User: The target is uL22, a protein of the bacterial large ribosomal subunit: MAVKSIGRYVRVSPRKARLVIDMIRGRYVQEALDILRDSPKAVAKTIEKLVRVGIANAENTQDVSDVDTLYIKEAYVDQGPTMKRFRPRAMGRATRIRKRTSHITVILDEKP

The starting binder is a nanobody: QVQLVESGGGLVQAGGSLRLSCAASGRTFSIKTMAWFRQAPGKEREFVAAVSNFGFTYYADSVKGRFTISRDNAKNTVFLQMNSLKPEDTAVYYCAASLGYRGRREEEVYNYWGQGTQVTVSS

Folding the sequences together gives this model.
């Protein structure tokens, strides 16, 4: 019954992503969507998409006919690769920029 | 604080189609679900269809496959496209709005109601 939705290589630090993920863990999916829509965090749109993909997969592969039974059973963030970039500066200088990424997992299931 | 106005009712022959509209005004930002109910003479009001503000739809078994509920993204307007109409569909159709996402098939969860629009399906 559980349906997994994964966003890999999301350009957000794991700490920032976890702040949003923690707000939706355990909630029914439409309540979670409401929280995500109202969140000012950019990553909330990415997580909303993951939740919506999970709902669609549950409807298509698990014969879930009533979205109201679905909730966020598990949700977590793994650290992805750190991207290293360099930005040229005037006078021969260069700045190394590190951009963290995240792998975001959302698991939906029906409440008993 | 929310007003609902239905339109689009009328007389149609069996097998025909009608499209109902319901426009919400006032403090519409709190509306989570919009729905249609209907009441035939001498019967209790019954659930027809609902749509959440995220676009999830719900239908009574008696109308599934024939009716389609939809919501205008830009406005707080809900539509009910009724196809393959039968005389049994004859009723006053009511638009309703709820502030929640649960119990949407049940009349008591709806906080706001329209005045109703008559649909008559002749044989």
């Amino acid at each position: 019954m559980a349906v997994k939705s994964i966003g890999r290589y999301v350009r957000v630090s794991p700490r920032k992503a976890r702040l949003v993920i923690d707000m939706i863990r355990g909630r029914y999916v439409q309540e979670a969507l409401d929280i995500l829509r109202d969140s000012p965090k950019a990553v909330a749109k990415t997580i909303e998409k993951l939740v919506r993909v999970g709902i669609a997969n549950a409807e298509n592969t698990q014969d879930v006919s009533d979205v109201d039974t679905l909730y966020i059973k598990e949700a977590y963030v793994d650290q992805g690769p750190t991207m290293k970039r360099f930005r040229p500066r005037a006078m021969g200088r260069a700045t190394r920029i590190r951009k963290r990424t995240s792998h975001i997992t959302v698991i939906l299931d029906e409440k008993p | 604080q929310v007003q609902l106005v239905e339109s689009g009712g009328g007389l149609v022959q069996a097998g025909g189609s009608l499209r109902l509209s319901c426009a919400a005004s006032g403090r519409t930002f709190s509306i989570k679900t919009m729905a249609w109910f209907r009441q035939a003479p001498g019967k209790e009001r019954e659930f027809v269809a609902a749509v959440s503000n995220f676009g999830f739809t719900y239908y009574a078994d008696s109308v599934k496959g024939r009716f389609t509920i939809s919501r205008d993204n830009a406005k707080n307007t809900v539509f009910l496209q009724m196809n393959s109409l039968k005389p049994e569909d004859t009723a006053v159709y009511y638009c309703a709005a709820s502030l929640g996402y649960r119990g949407r098939r049940e009349e008591e969860v709806y906080n706001y109601w329209g005045q109703g629009t008559q649909v008559t399906v002749s044989s």

How does it sit on the target?

Model: Every structure and binding outcome here comes from computation, not measurement. Numbering is sequential along each chain rather than by an antibody scheme.

The nanobody covers a mostly helical patch. In its CDR1, K32 forms a salt bridge with the target's D34, close to the like-charged target R37. In CDR2, S52 hydrogen-bonds to target Q30, and Y58 to Q30 and D68. Binder F54 rests against target L33, D34 and R37, and binder F56 against Q30, L33, I55 and V67. In CDR3, Y101 lies along target Q30 and D34 and hydrogen-bonds to the latter, R102 leans on target Y28, and R104 forms a salt bridge with target D68. Each variant is compared with the working design, meaning the best so far.

User: Suppose the binder carries F56M. Would it be a poorer binder?

Model: Yes, it is predicted to be far poorer. F56 covers the hydrophobic group of target L33, I55 and V67, and with methionine the binder cannot be placed reliably. A flexible chain probably fills that surface less well than a broad, rigid ring.

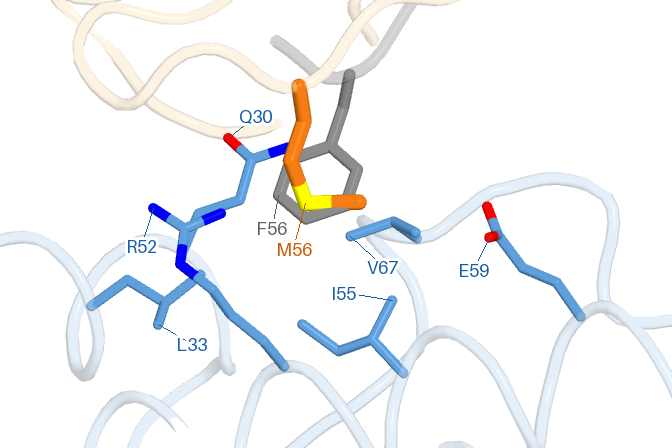
F56M near target Q30, L33, I55 and V67, with the old side chain gray, the new one orange and target residues blue. These views use one predicted model apiece and draw its polar contacts as dashes; the text follows the consensus of the predictions, so the two can differ.

User: Tighter or looser binding after S52L with R104H?

Model: Much looser, by prediction. Leucine cannot make the serine's hydrogen bond to target Q30, and histidine, shorter and mostly neutral, is a weak substitute in the salt bridge with target D68. The variant's pose is uncertain, and either mutation could be responsible.

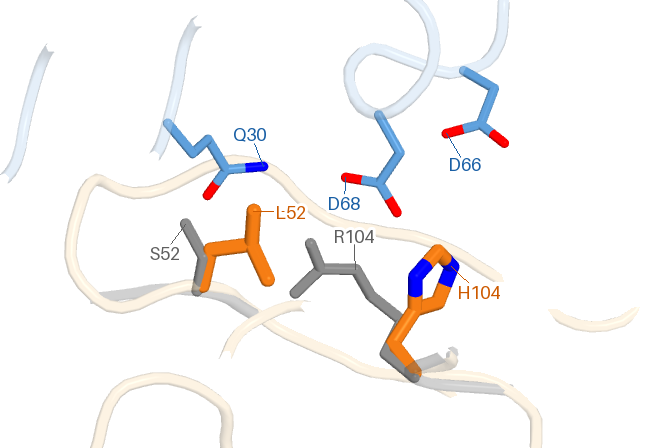
S52L and R104H laid onto the earlier design's pose, near target Q30, D66 and D68.

User: Does S52N with F54H reduce binding?

Model: No, computed binding holds about level. N52 keeps the hydrogen bond to target Q30. H54 gives up the phenylalanine's contact with target R37, but nestles against Q30, L33 and D34 and hydrogen-bonds to the backbone of Q30 and D34 and to the D34 side chain. Binder R104 gains a salt bridge with target D66, while binder Y58 loses its bond to Q30 and its close fit against D68. Gains and losses may cancel, and the starting design stays.

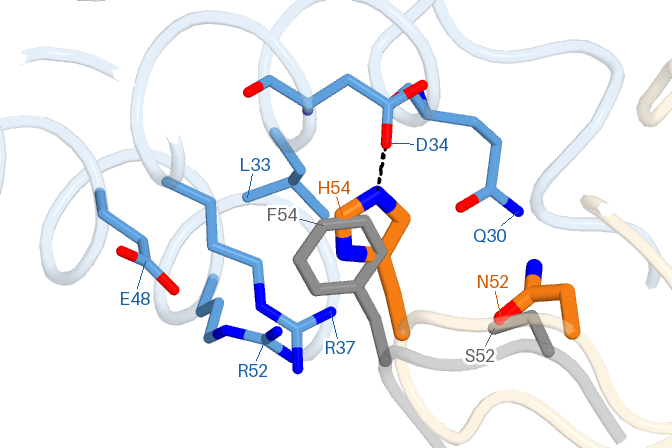
S52N and F54H beside target Q30, L33, D34 and R37.

User: Does Y101P with R102K make the binder stick better?

Model: No, predicted binding is far worse, and no dependable pose emerges. Proline removes the ring and hydroxyl that engage target Q30 and D34, and may reshape CDR3. Lysine changes the group resting on target Y28. This pair cannot separate those effects.

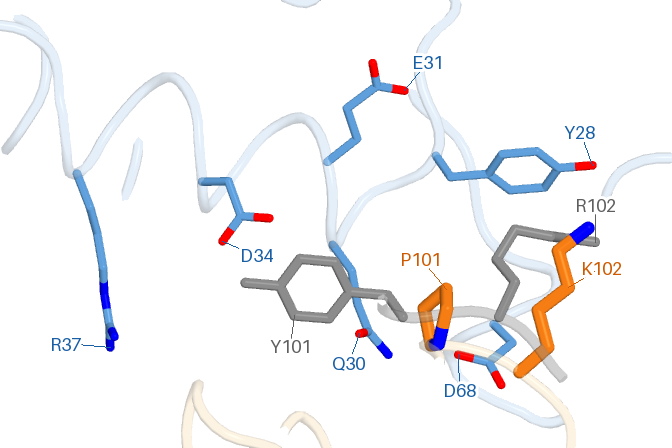
Y101P and R102K near target Y28, Q30, E31 and D34.

User: Suppose R102N is present. Would binding suffer?

Model: Yes, it is expected to weaken. Arginine lies against the ring of target Y28, whereas the short, neutral asparagine only grazes Y28 and D68. Both reach and charge may matter here.

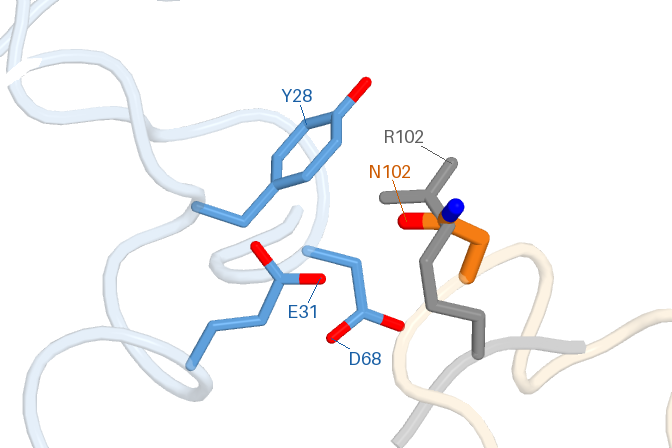
R102N near target Y28, E31 and D68.

User: Tighter or looser with R102F?

Model: Looser, as modelled. Phenylalanine could in principle stack with target Y28 in the arginine's place, but the binder has no reliable placement. Bulk and a flat face seem insufficient, perhaps because the acidic target residues E31 and D68 are nearby.

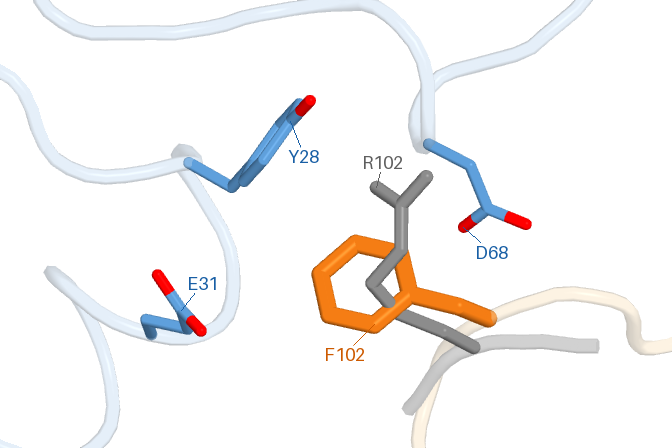
R102F with target Y28, E31 and D68.

User: Does R102K alone reduce binding?

Model: Yes, it reduces predicted binding. Lysine keeps the charge and still lies against target Y28, so the contacts do not explain the drop. Taking the three substitutions together, I infer that this site prefers arginine's combination of charge, flatness and hydrogen-bond donors. This loss is smaller than that of the earlier pair, suggesting that Y101P added harm.

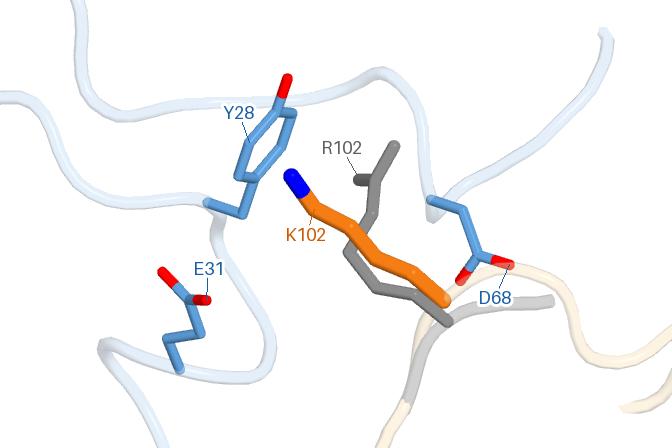
R102K beside target Y28, E31 and D68.

User: Does F56S improve the hold on the target?

Model: No, the computed hold is far weaker, with no trustworthy pose. Small, polar serine cannot cover target L33, I55 and V67 as phenylalanine does. Since methionine also fares badly, the site appears to need the ring's shape as well as its hydrophobicity.

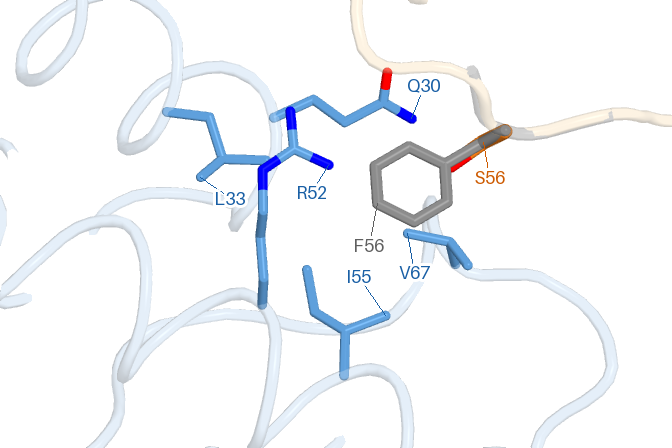
F56S laid onto the earlier design's pose, near target Q30, L33, I55 and V67.

User: Suppose the binder has G55Y. Would it bind more poorly?

Model: No, it is predicted to bind better, and this becomes the working design. Neither glycine nor tyrosine at this CDR2 position keeps steady contact with the target, though binder Y101 gains contact with target E31. The effect looks indirect: replacing glycine might steady the loop between binder F54 and F56, but the contacts do not establish that.

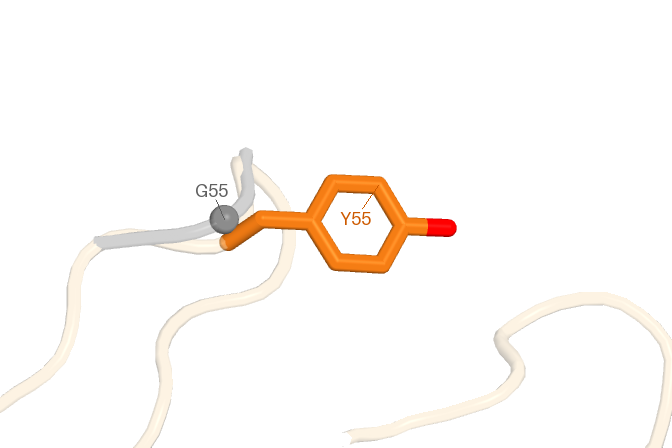
G55Y, with no target residue close enough to be drawn.

User: Tighter or looser after S52Y with R102Y?

Model: The prediction is far looser. In the working design, S52 hydrogen-bonds to target Q30, and R102 both rests on and hydrogen-bonds to target Y28. With the two tyrosines the pose is unresolved. One may crowd the serine's space and the other removes a positive charge, but their shares are unknown.

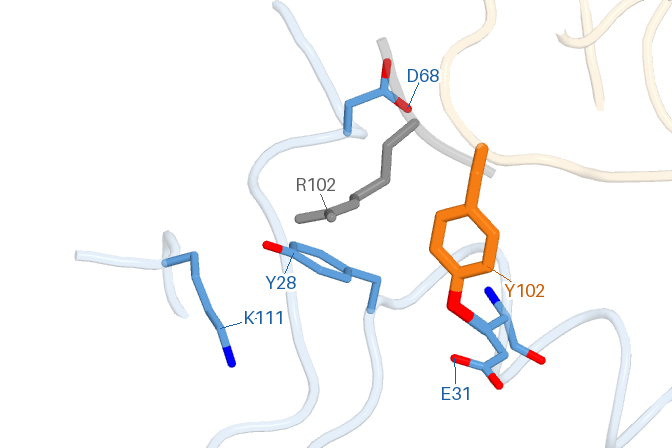
R102Y near target Y28, E31 and D68.

User: Does F54L reduce binding?

Model: Yes, it is computed to reduce it sharply. The phenylalanine spreads across target L33, D34 and R37, and the leucine variant finds no convincing position. Histidine was tolerated here alongside S52N, so a flat ring may matter more than hydrophobicity.

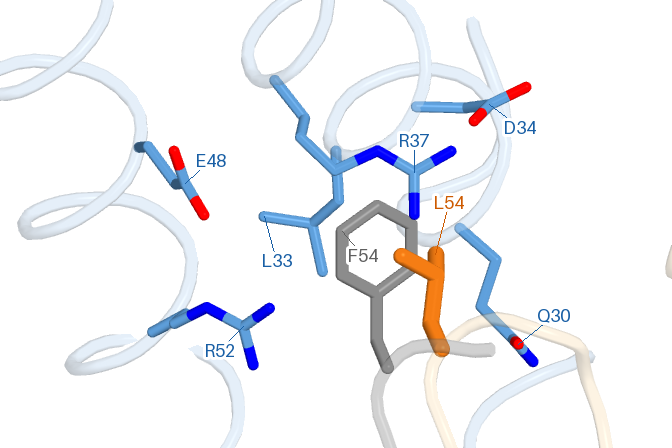
F54L beside target Q30, L33, D34 and R37.

User: Does S52Y with Y58A make it stick better?

Model: No, modelled binding is much worse, and the arrangement is uncertain. Both original residues hydrogen-bond to target Q30, and Y58 also bonds to and lies against target D68. Alanine can do none of this, and the bulky Y52 apparently does not compensate. Neither mutation can be blamed alone.

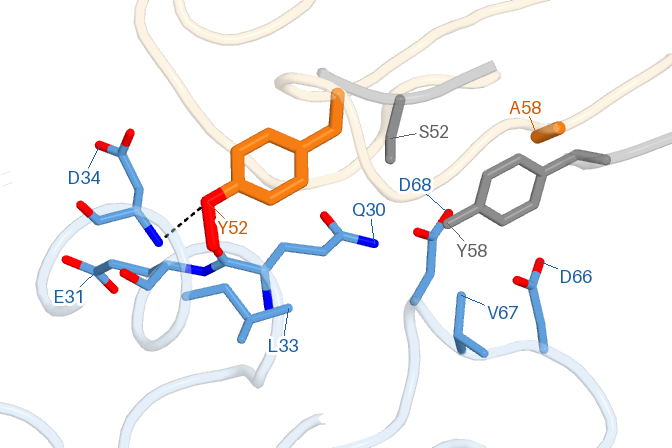
S52Y and Y58A near target Q30, V67 and D68.

User: Suppose Y101K is introduced. Would that give a poorer binder?

Model: Yes, a far poorer one in the prediction. Y101 lies across target Q30, E31 and D34, with a hydrogen bond to D34. Lysine might seem suited to those acidic residues, yet it yields no dependable pose. Complementary charge probably cannot replace the ring's fit.

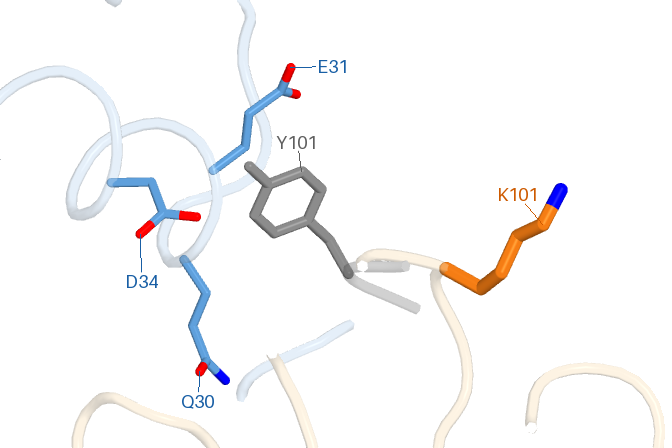
Y101K laid onto the earlier design's pose, near target Q30, E31 and D34.

User: Tighter or looser with R105L?

Model: Tighter, as computed, so R105L joins G55Y in the working design. Neither side chain at this CDR3 position touches the target consistently. Its neighbour, binder R104, gains a salt bridge with target D66, while losing a hydrogen bond to Q30 and its snug contact with D68. Removing the adjacent charge may let R104 settle between the two aspartates.

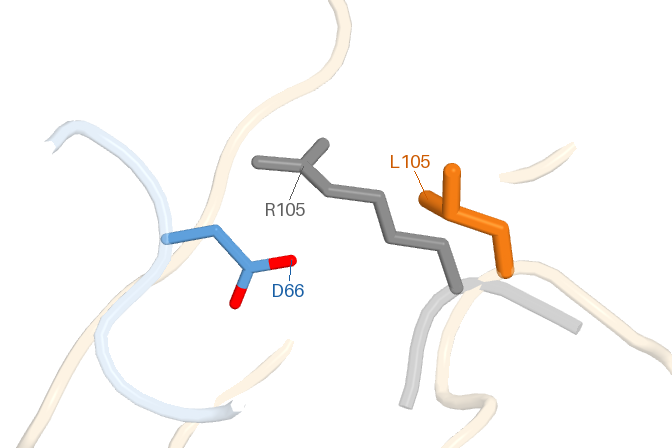
R105L with target D66.

User: Does F54H with L99E reduce binding?

Model: No, it increases predicted binding, and both mutations are carried forward. H54 again trades contact with target R37 for a place against Q30, L33 and D34, hydrogen-bonding to the backbone of Q30 and D34 and to the D34 side chain. Binder N53 also gains a hydrogen bond to D34. Position 99, in CDR3, has no steady target contact before or after. A polar ring plausibly suits this partly polar surface, but F54H has not appeared alone, so the credit belongs to the pair.

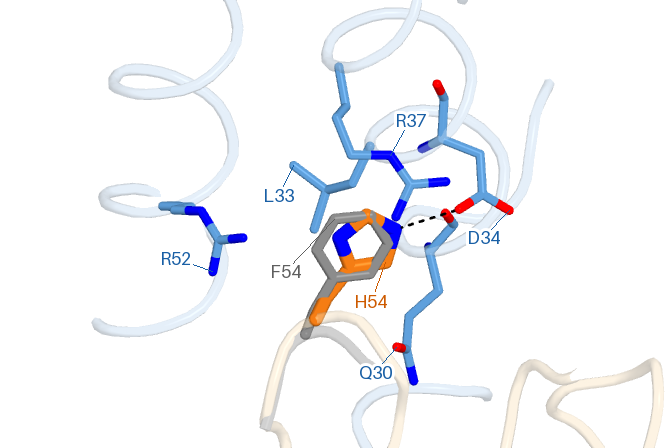
F54H beside target Q30, L33, D34 and R37.

User: Does K32H with N53W strengthen binding?

Model: No, it is expected to weaken it greatly. K32's salt bridge and N53's hydrogen bond, both with target D34, disappear. H32 only brushes Q30 and D34, and W53 lies against target R37 instead. Losing these partners of D34 probably outweighs both the new contact and any relief of repulsion between K32 and R37, though the mutations are not separated.

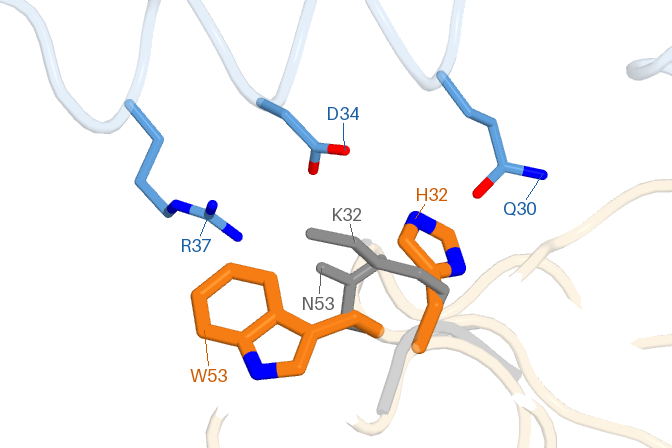
K32H and N53W near target Q30, D34 and R37.

User: Suppose the working design takes R104M. Would it be poorer?

Model: Yes, far poorer by computation. R104 forms salt bridges with target D66 and D68, while methionine keeps no lasting contact. It is long but uncharged, which suggests that this acidic spot needs the positive group.

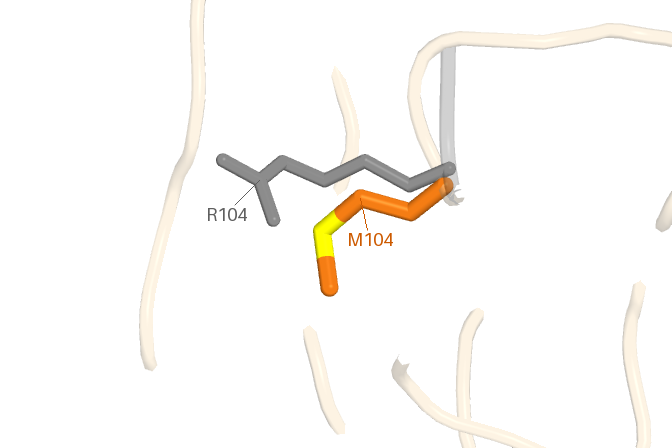
R104M, with the old binder laid onto the new pose and no target residue close enough to be drawn.

User: Tighter or looser after S52V?

Model: Much looser in the prediction, without a reliable pose. Valine is only a little larger than serine, but it is branched and cannot hydrogen-bond to target Q30. Of the replacements here, only asparagine, paired with F54H, kept that bond and held level, so a compact polar side chain seems needed.

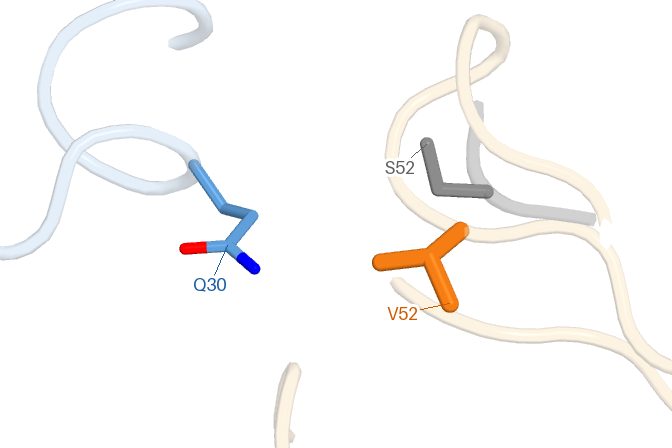
S52V beside target Q30.

User: Which design is best overall, and what does this target want?

Model: The best carries F54H, G55Y, L99E and R105L. It is predicted to bind far better than the start, with a confidently modelled interface: QVQLVESGGGLVQAGGSLRLSCAASGRTFSIKTMAWFRQAPGKEREFVAAVSNHYFTYYADSVKGRFTISRDNAKNTVFLQMNSLKPEDTAVYYCAASEGYRGRLEEEVYNYWGQGTQVTVSS

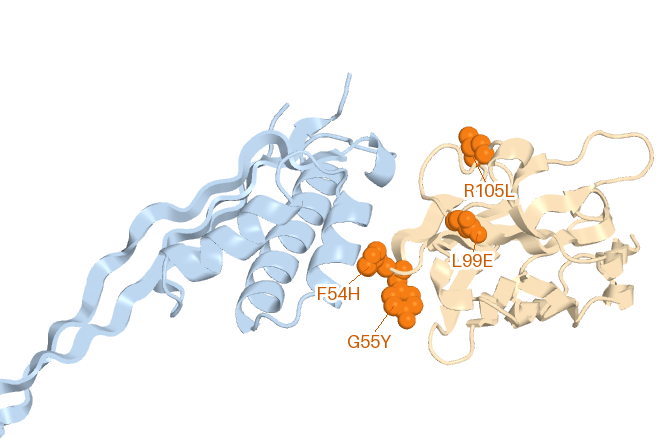
The whole final complex, with the target pale blue, the binder pale orange and side chains that differ from the start as orange spheres.

In CDR2, the predictions favor phenylalanine at binder position 56 over target L33, I55 and V67, a flat ring at 54, and a small hydrogen-bonding residue at 52 facing target Q30. Binder Y58 links target Q30 and D68, while K32, N53 and H54 surround target D34, although these roles were only tested through paired mutations.

In CDR3, they favor tyrosine at 101 across target Q30, E31 and D34, and arginine at both 102 and 104. Binder R102 rests on target Y28 and now forms a salt bridge with E31, and R104 pairs with target D66 and D68.

They disfavor replacing the contact rings with non-aromatic side chains, putting bulky or hydrophobic residues at 52, stripping polar partners from target D34, and exchanging either contact arginine, even for lysine at 102. Every predicted gain includes a mutation with no steady target contact, so loop positions beside the binding residues are the most promising ones to vary.